# Fitting a nanobody to a helical face of an LprI-like protein

How do you bind a surface that is oily and charged at once? On the helices of this site, aliphatic and aromatic side chains lie beside lysines, an arginine and aspartates. A binder has to cover the nonpolar patches while compensating any charge it pulls out of water.

Our target is a lysozyme inhibitor LprI-like N-terminal domain-containing protein from Bacteroidota, possibly just one domain of it. Every structure and outcome you will meet is a model's prediction, and none comes from an experiment.

Here is the target: MAQRMKIDNTIVGMNKAIQEMSSAYDQLLNKYYNRLLKLLKPQDKATLVTTQKDWLQFRDTESKLIRTLSKDEYSGGGTIKSNIITSSYADLVVKRCIDIFNYYNNIVQSSK

And here is the starting nanobody: EVQLVESGGGLVQAGGSLRLSCVASGITLRTAFIAWYRQPPGNERDWVATILESRTRYADSVKGRFTVSRDNAKNTLYLQMNSLEPEDTATYYCWDVETEIWGQGTLVTVSS

Folding the sequences together gives this model.
């Protein structure tokens, strides 16, 4: 749904489209995280919960670093800095999404 | 309405190659989370490959032989299958991870 919104070529429009895409992938990530959690034995659930909490913290601190490195003193300047920050955030979510799906899928495939 | 239509299946000798297509309507494949599955005769569906953005994952049984690619202008996903073996005989499906919609499948038969 989010990836079907109209394309707006302004910096604000590009950021909105990237943010909506990130939100869609985040929802999908949470869906498969919960499915994976349900497949684990009770004694193993804590490992997944802990790694997901650590990943959320990493996501937030990495995003903060990217914002810091986008300052003029490190990157030169320009009107597209907010797009770089937003795109980097989206990529963190994409990578986690496919990894969590793969973990879930490997268990499902093994249990056949 | 989301629809996925596979094509390109057929009879091929062992060692041969085949390229499958998955044409999508109702979703934009550029940002979609898509997987290839296969169902050997008399067996359950097995995962083959996954693609999201530029990231791909492959089942161990097909690594190095199968490649997923996309043509965004045609809204089409491809599965290039090389060095085919009789064990690759199956109906091949594409599947949208978000909507959980399956295509109708295309049959690949690999003769020895």
């Amino acid at each position: 749904m989010a990836q079907r919104m109209k394309i707006d070529n302004t910096i604000v429009g590009m950021n909105k489209a990237i943010q909506e895409m990130s939100s869609a992938y985040d929802q999908l990530l949470n869906k498969y995280y919960n499915r994976l959690l349900k497949l684990l034995k009770p004694q193993d659930k804590a490992t997944l919960v802990t790694t997901q909490k650590d990943w959320l913290q990493f996501r937030d601190t990495e995003s903060k670093l990217i914002r810091t490195l986008s300052k003029d003193e490190y990157s030169g300047g320009g009107t597209i800095k907010s797009n770089i920050i937003t795109s980097s955030y989206a990529d963190l979510v994409v990578k986690r999404c496919i990894d969590i799906f793969n973990y879930y899928n490997n268990i499902v495939q093994s249990s056949k | 309405e989301v629809q996925l239509v596979e094509s390109g299946g057929g009879l091929v000798q062992a060692g041969g190659s085949l390229r499958l297509s998955c044409v999508a309507s109702g979703i934009t494949l550029r940002t979609a989370f898509i997987a290839w599955y296969r169902q050997p005769p008399g067996n359950e569906r097995d995962w083959v490959a996954t693609i999201l953005e530029s990231r791909t994952r492959y089942a161990d049984s097909v690594k190095g032989r199968f490649t997923v690619s996309r043509d965004n202008a045609k809204n089409t996903l491809y599965l290039q299958m090389n060095s085919l073996e009789p064990e690759d005989t199956a109906t091949y499906y594409c599947w949208d991870v978000e909507t959980e919609i399956w295509g109708q499948g295309t049959l690949v038969t690999v003769s020895s």

Numbering runs sequentially along each chain, without an antibody scheme. Mutations are always in the binder, and each mutant is built on the running best and compared with it.

## Across the three binding loops

We begin with p.Phe33His + p.Arg55Glu. In CDR1, Phe33 rests against target Leu28, Cys97, Ile98 and Phe101. In CDR2, Arg55 forms a salt bridge with target Asp91 and lies along Lys95 and Ile98. The prediction: a far worse binder. The model cannot place it reliably. A polar ring in an oily patch and an acid near Asp91 are both plausible culprits.

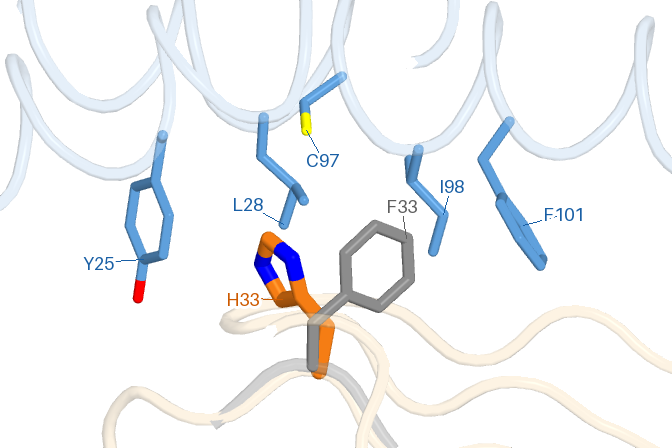
Position 33 in p.Phe33His, overlaid on the earlier pose, with the old side chain gray, the new one orange, and target Tyr25, Leu28, Cys97, Ile98 and Phe101 blue. Throughout, dashed lines are the polar contacts of just the one model drawn; a bond that most other predictions lack is treated as absent in the text.

Next comes p.Ile27Asp + p.Glu100Leu. Ile27 in CDR1 touches target Arg4, while Glu100 in CDR3 makes salt bridges to target Lys31 and Arg35. In summary, we get a large predicted setback. No dependable pose emerges. Leucine cannot pair with those positive charges, which may explain it, though the aspartate could contribute.

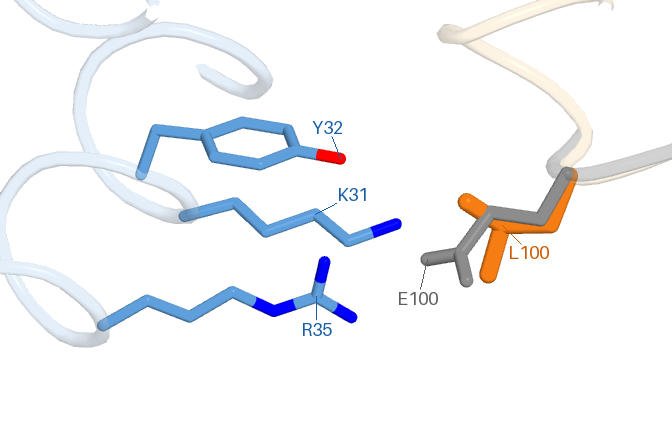
The p.Glu100Leu mutation, overlaid on the earlier pose beside target Lys31, Tyr32 and Arg35.

Now take p.Thr31Asn + p.Arg55Val. Thr31 in CDR1 contacts target Met21 and has a backbone hydrogen bond with Tyr25, and Arg55 reaches Asp91. Once these mutations are made, the binder is expected to grip more loosely than the running best. Its placement is uncertain. Asparagine lacks threonine's methyl group and valine is much shorter than arginine, so either might leave a gap.

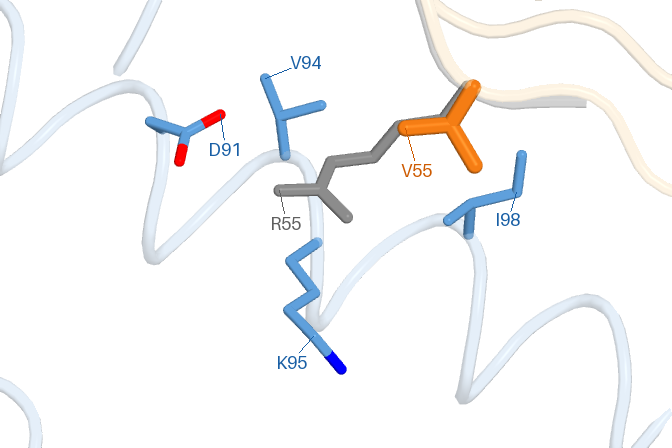
The p.Arg55Val mutation, overlaid on the earlier pose near target Asp91, Val94, Lys95 and Ile98.

In p.Gly26Gln, we replace a CDR1 glycine that has no lasting contact with the target. The computed effect is about neutral for binding. Glutamine finds no steady partner either, presumably because the position lies outside the interface. We keep the starting design.

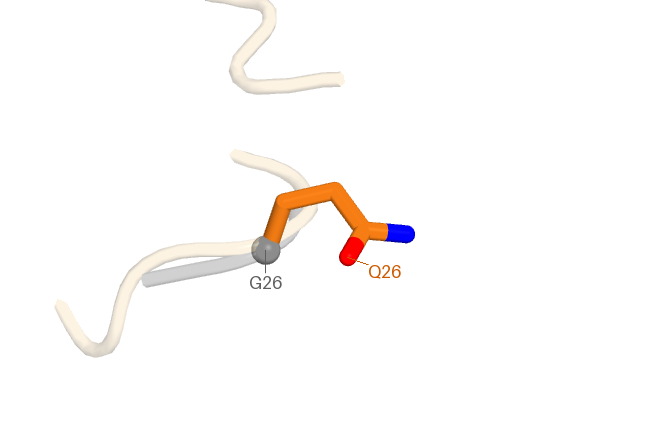
The p.Gly26Gln mutation, with no target residue near enough to draw.

## CDR2 and the helix beneath it

Consider p.Leu52Phe + p.Arg57Lys. Leu52 nestles against target Tyr25, Val94 and Cys97. Arg57 lies over target Ile98 and Asn102 and pairs with Asp99. With these mutations, predicted affinity drops steeply. The pose is unreliable, so we can only infer that the ring crowds its site, or that lysine keeps arginine's charge without its reach and hydrogen-bonding geometry.

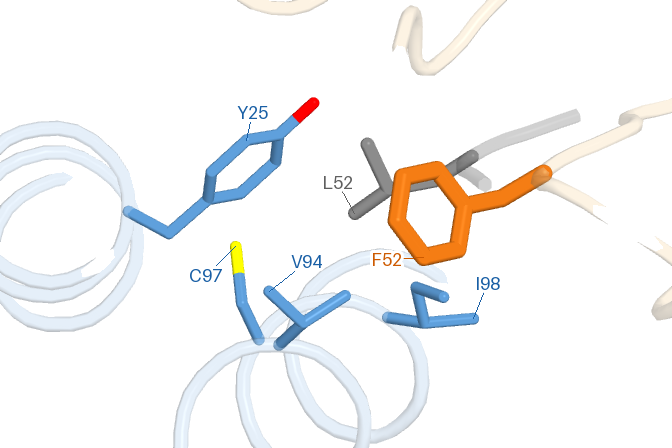
The p.Leu52Phe mutation among target Tyr25, Val94, Cys97 and Ile98.

With p.Arg57Tyr, we change only the arginine that pairs with target Asp99. What this does, basically, is reduce predicted binding. The model again settles on no convincing arrangement. Tyrosine cannot form a salt bridge, so the arginine's charged tip probably matters here.

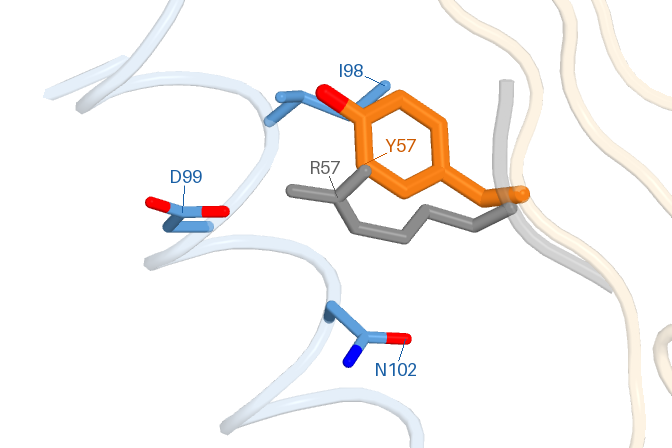
The p.Arg57Tyr mutation, overlaid on the earlier pose by target Ile98, Asp99 and Asn102.

Then comes p.Glu53Leu + p.Arg55Gln. Glu53 hydrogen-bonds to target Tyr25 and touches Val94, while Arg55 has its bridge to Asp91. The prediction: a better binder. Leu53 keeps the Val94 contact, Gln55 stays against Lys95 and Ile98, and binder Ala35 now meets target Phe101. Both the hydrogen bond and the salt bridge are gone. Perhaps leucine suits nonpolar Val94 better than an acid does, or glutamine avoids repelling Lys95; we cannot divide the credit. This becomes the running best.

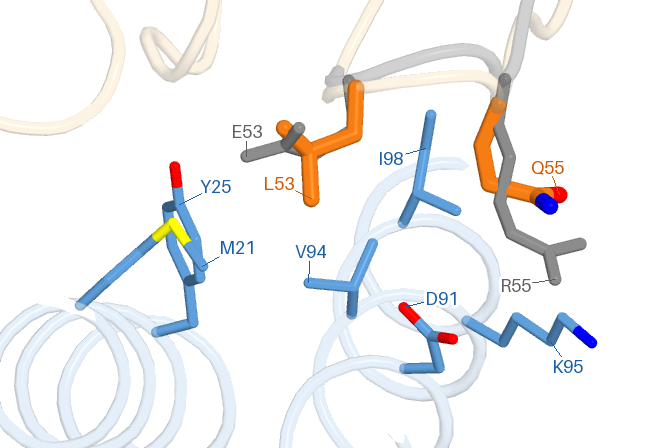
The p.Glu53Leu + p.Arg55Gln pair near target Met21, Tyr25, Asp91, Val94, Lys95 and Ile98.

On that background we make p.Leu52Val + p.Glu100Arg. Leu52 currently touches target Tyr25 and Val94, and Glu100 still bridges Lys31 and Arg35. In summary, the model predicts a major setback. It offers no trustworthy pose. Valine may underfill the site, and arginine would face two like charges, but this mutant cannot separate those effects.

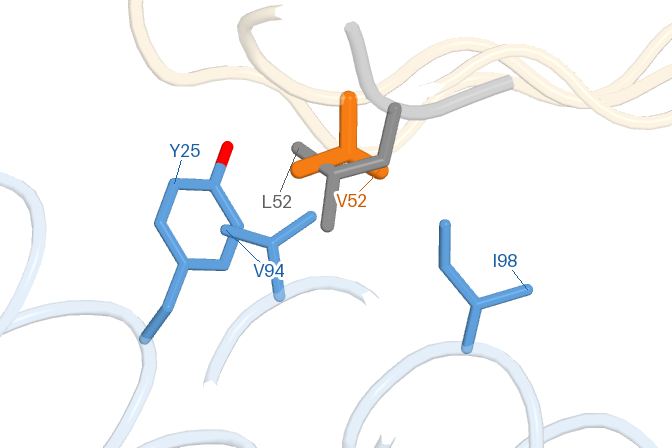
The p.Leu52Val mutation beside target Tyr25, Val94 and Ile98.

What about p.Leu53Phe, at the leucine resting on target Val94? Once it is made, the binder should, by prediction, hold the target more loosely than the running best. The ring keeps Val94 and adds Met21 and Tyr25, yet binder Phe33 loses target Leu28 and binder Ala35 loses target Phe101. The extra bulk seems to gain local contact by unsettling the packing elsewhere.

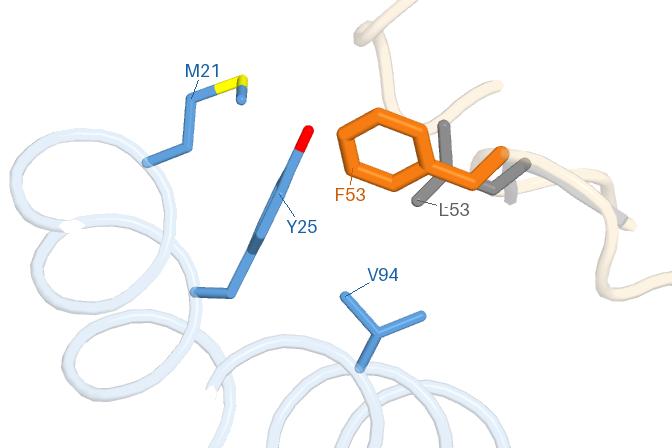
The p.Leu53Phe mutation against target Met21, Tyr25 and Val94.

## CDR3 and its neighbors

We turn to p.Ile51Tyr + p.Glu100Phe. Ile51 in CDR2 only grazes target Ile98, whereas Glu100 engages Lys31 and Arg35. The computed effect is strongly unfavorable for binding. The complex has no well-defined pose. An aromatic ring is probably a poor substitute for two ion pairs, although the bulky tyrosine might also disturb CDR2.

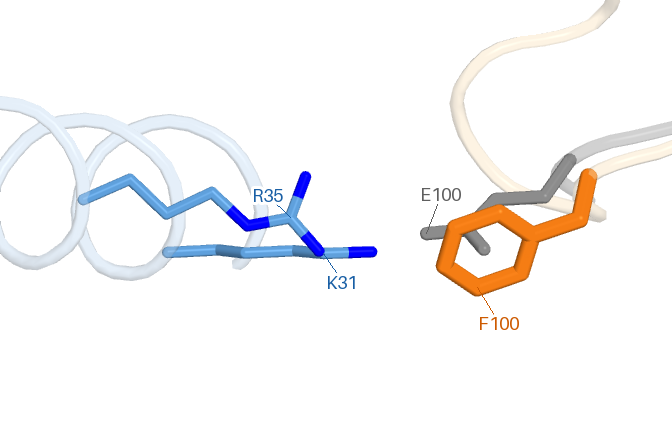
The p.Glu100Phe mutation, overlaid on the earlier pose at target Lys31 and Arg35.

The mutation p.Glu100Lys changes that same partner of target Lys31 and Arg35 on its own. Where it is made, modelled affinity falls sharply. The binder cannot be positioned with confidence. Reversing the charge likely turns attraction into repulsion.

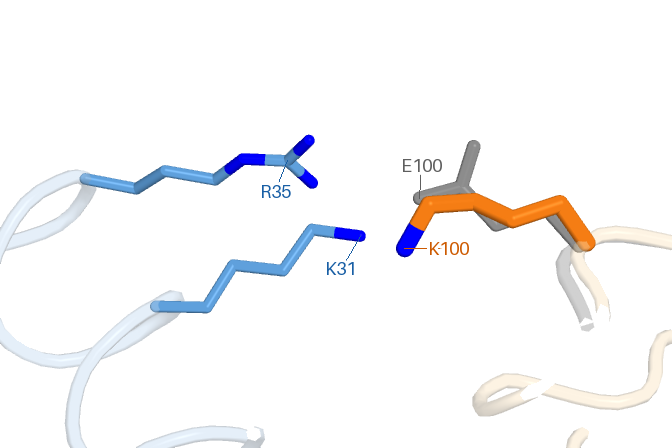
The p.Glu100Lys mutation, overlaid on the earlier pose facing target Lys31 and Arg35.

With p.Glu100Ser, the bridging glutamate gives way to something small, polar and neutral. What that does is greatly reduce predicted binding. Once more the pose is uncertain. Serine brings neither bulk nor repulsion, so losing the salt bridges appears to be damaging enough by itself.

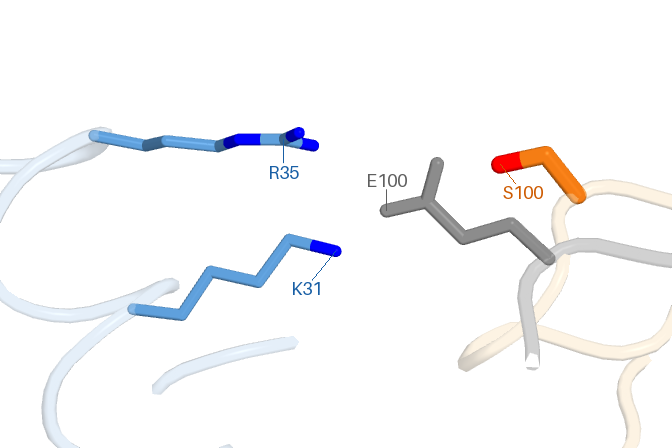
The p.Glu100Ser mutation near target Lys31 and Arg35.

Now for p.Phe33Met + p.Glu98Met. Phe33 sits among target Leu28, Cys97, Ile98 and Phe101, and Glu98 in CDR3 leans on Leu28. The prediction: a better binder. Met33 gives up Leu28, keeps the rest, and gains packing and a backbone hydrogen bond with Tyr25. Met98 covers target Ala24, Tyr25 and Leu28. Elsewhere, binder Leu53 reaches target Met21, binder Gln55 loses target Lys95, and binder Arg57 moves near that like-charged lysine. Flexible, nonpolar methionines plausibly fit this oily stretch well, though neither is tested alone. We carry both forward.

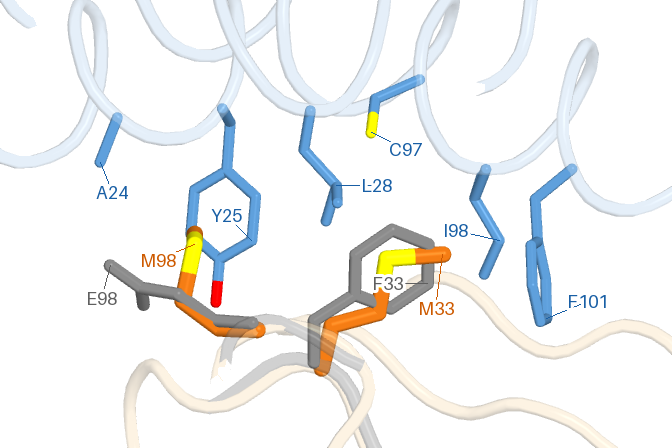
The p.Phe33Met + p.Glu98Met pair with target Ala24, Tyr25, Leu28, Cys97, Ile98 and Phe101.

In this setting we try p.Glu100Arg alone, with the glutamate still paired to target Lys31 and Arg35. In summary, it is a severe predicted setback. No reliable pose is found. Even with the repacking nearby, the interface apparently still depends on the acid.

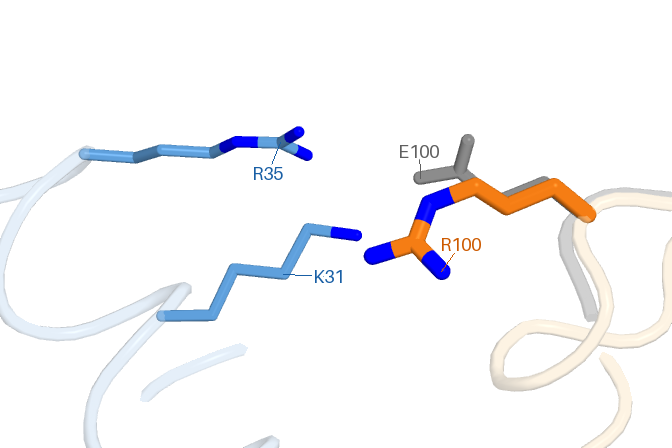
The p.Glu100Arg mutation, overlaid on the earlier pose next to target Lys31 and Arg35.

## CDR2 around target Ile98

In p.Gln55Tyr, we replace a glutamine whose remaining contact is target Ile98. Once that is done, the binder is predicted to grip more tightly than the running best. Tyr55 hydrogen-bonds to target Asp91 and lies against Asp91, Val94, Lys95 and Ile98. The likely advantage is a broad ring for the nonpolar surface, tipped with a hydroxyl that can serve the acid without repelling the lysine. This is our new running best.

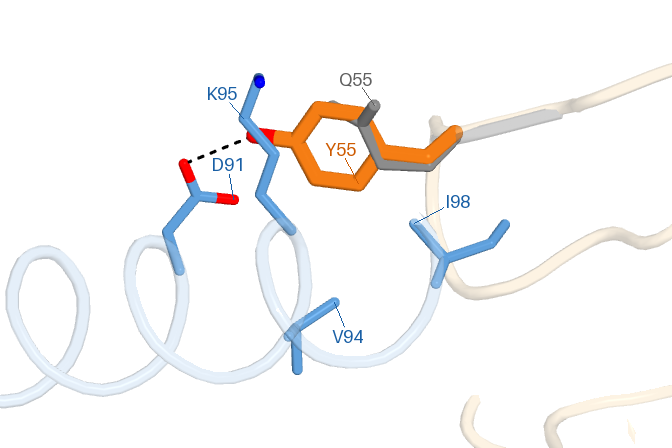
The p.Gln55Tyr mutation alongside target Asp91, Val94, Lys95 and Ile98.

Then we make p.Thr50Asn + p.Tyr55Glu. Thr50 touches target Ile98 and Phe101, and Tyr55 spans the stretch from Asp91 to Ile98. The modelled effect is heavily unfavorable for binding. Asn50 keeps Ile98 and hydrogen-bonds to Asn102 but loses Phe101. Glu55 retains only Lys95 and Ile98, and binder Met33 parts from target Cys97. The new hydrogen bond seems unable to offset thinner packing and an acid near Asp91.

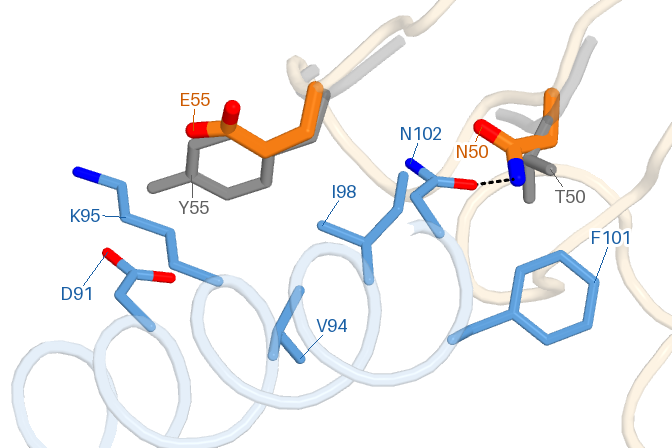
The p.Thr50Asn + p.Tyr55Glu pair among target Asp91, Val94, Lys95, Ile98, Phe101 and Asn102.

## The whole interface

The overall best carries p.Phe33Met + p.Glu53Leu + p.Arg55Tyr + p.Glu98Met relative to the start. It is predicted to bind far better, with a confidently modelled interface.

Its sequence is: EVQLVESGGGLVQAGGSLRLSCVASGITLRTAMIAWYRQPPGNERDWVATILLSYTRYADSVKGRFTVSRDNAKNTLYLQMNSLEPEDTATYYCWDVMTEIWGQGTLVTVSS

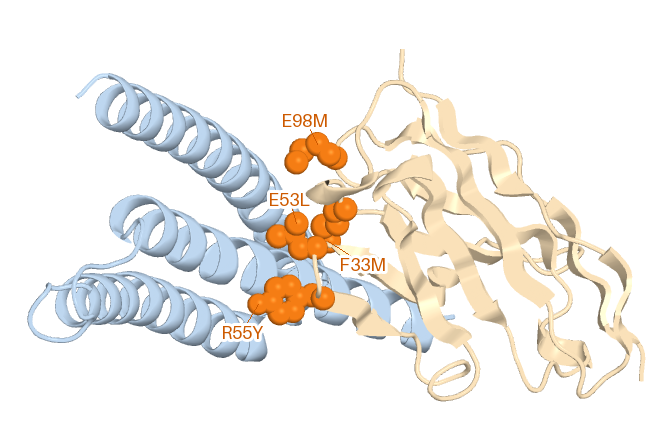
The whole final complex, with the target pale blue, the binder pale orange and the side chains that differ from the start as orange spheres.

So what does this target want? The predictions favor nonpolar coverage of its Tyr25, Leu28, Val94, Cys97, Ile98 and Phe101. On the binder, that means methionines at 33 and 98 and leucines at 52 and 53, supported by Thr50, though much of this evidence comes from paired mutations. Binder Trp95 and Val97 also touch target Phe101, and framework Arg45, Asp46 and Trp47 engage the target's C-terminal end, but none of these is varied here.

Around that patch, the predictions favor specific polar partners: binder Glu100 for target Lys31 and Arg35, binder Arg57 for target Asp99, and binder Tyr55 for target Asp91. They argue most firmly against removing or reversing the charge at binder position 100, and also against tyrosine at 57 and phenylalanine at 53. More tentatively, they discourage an acid at 55 and a polar ring at 33.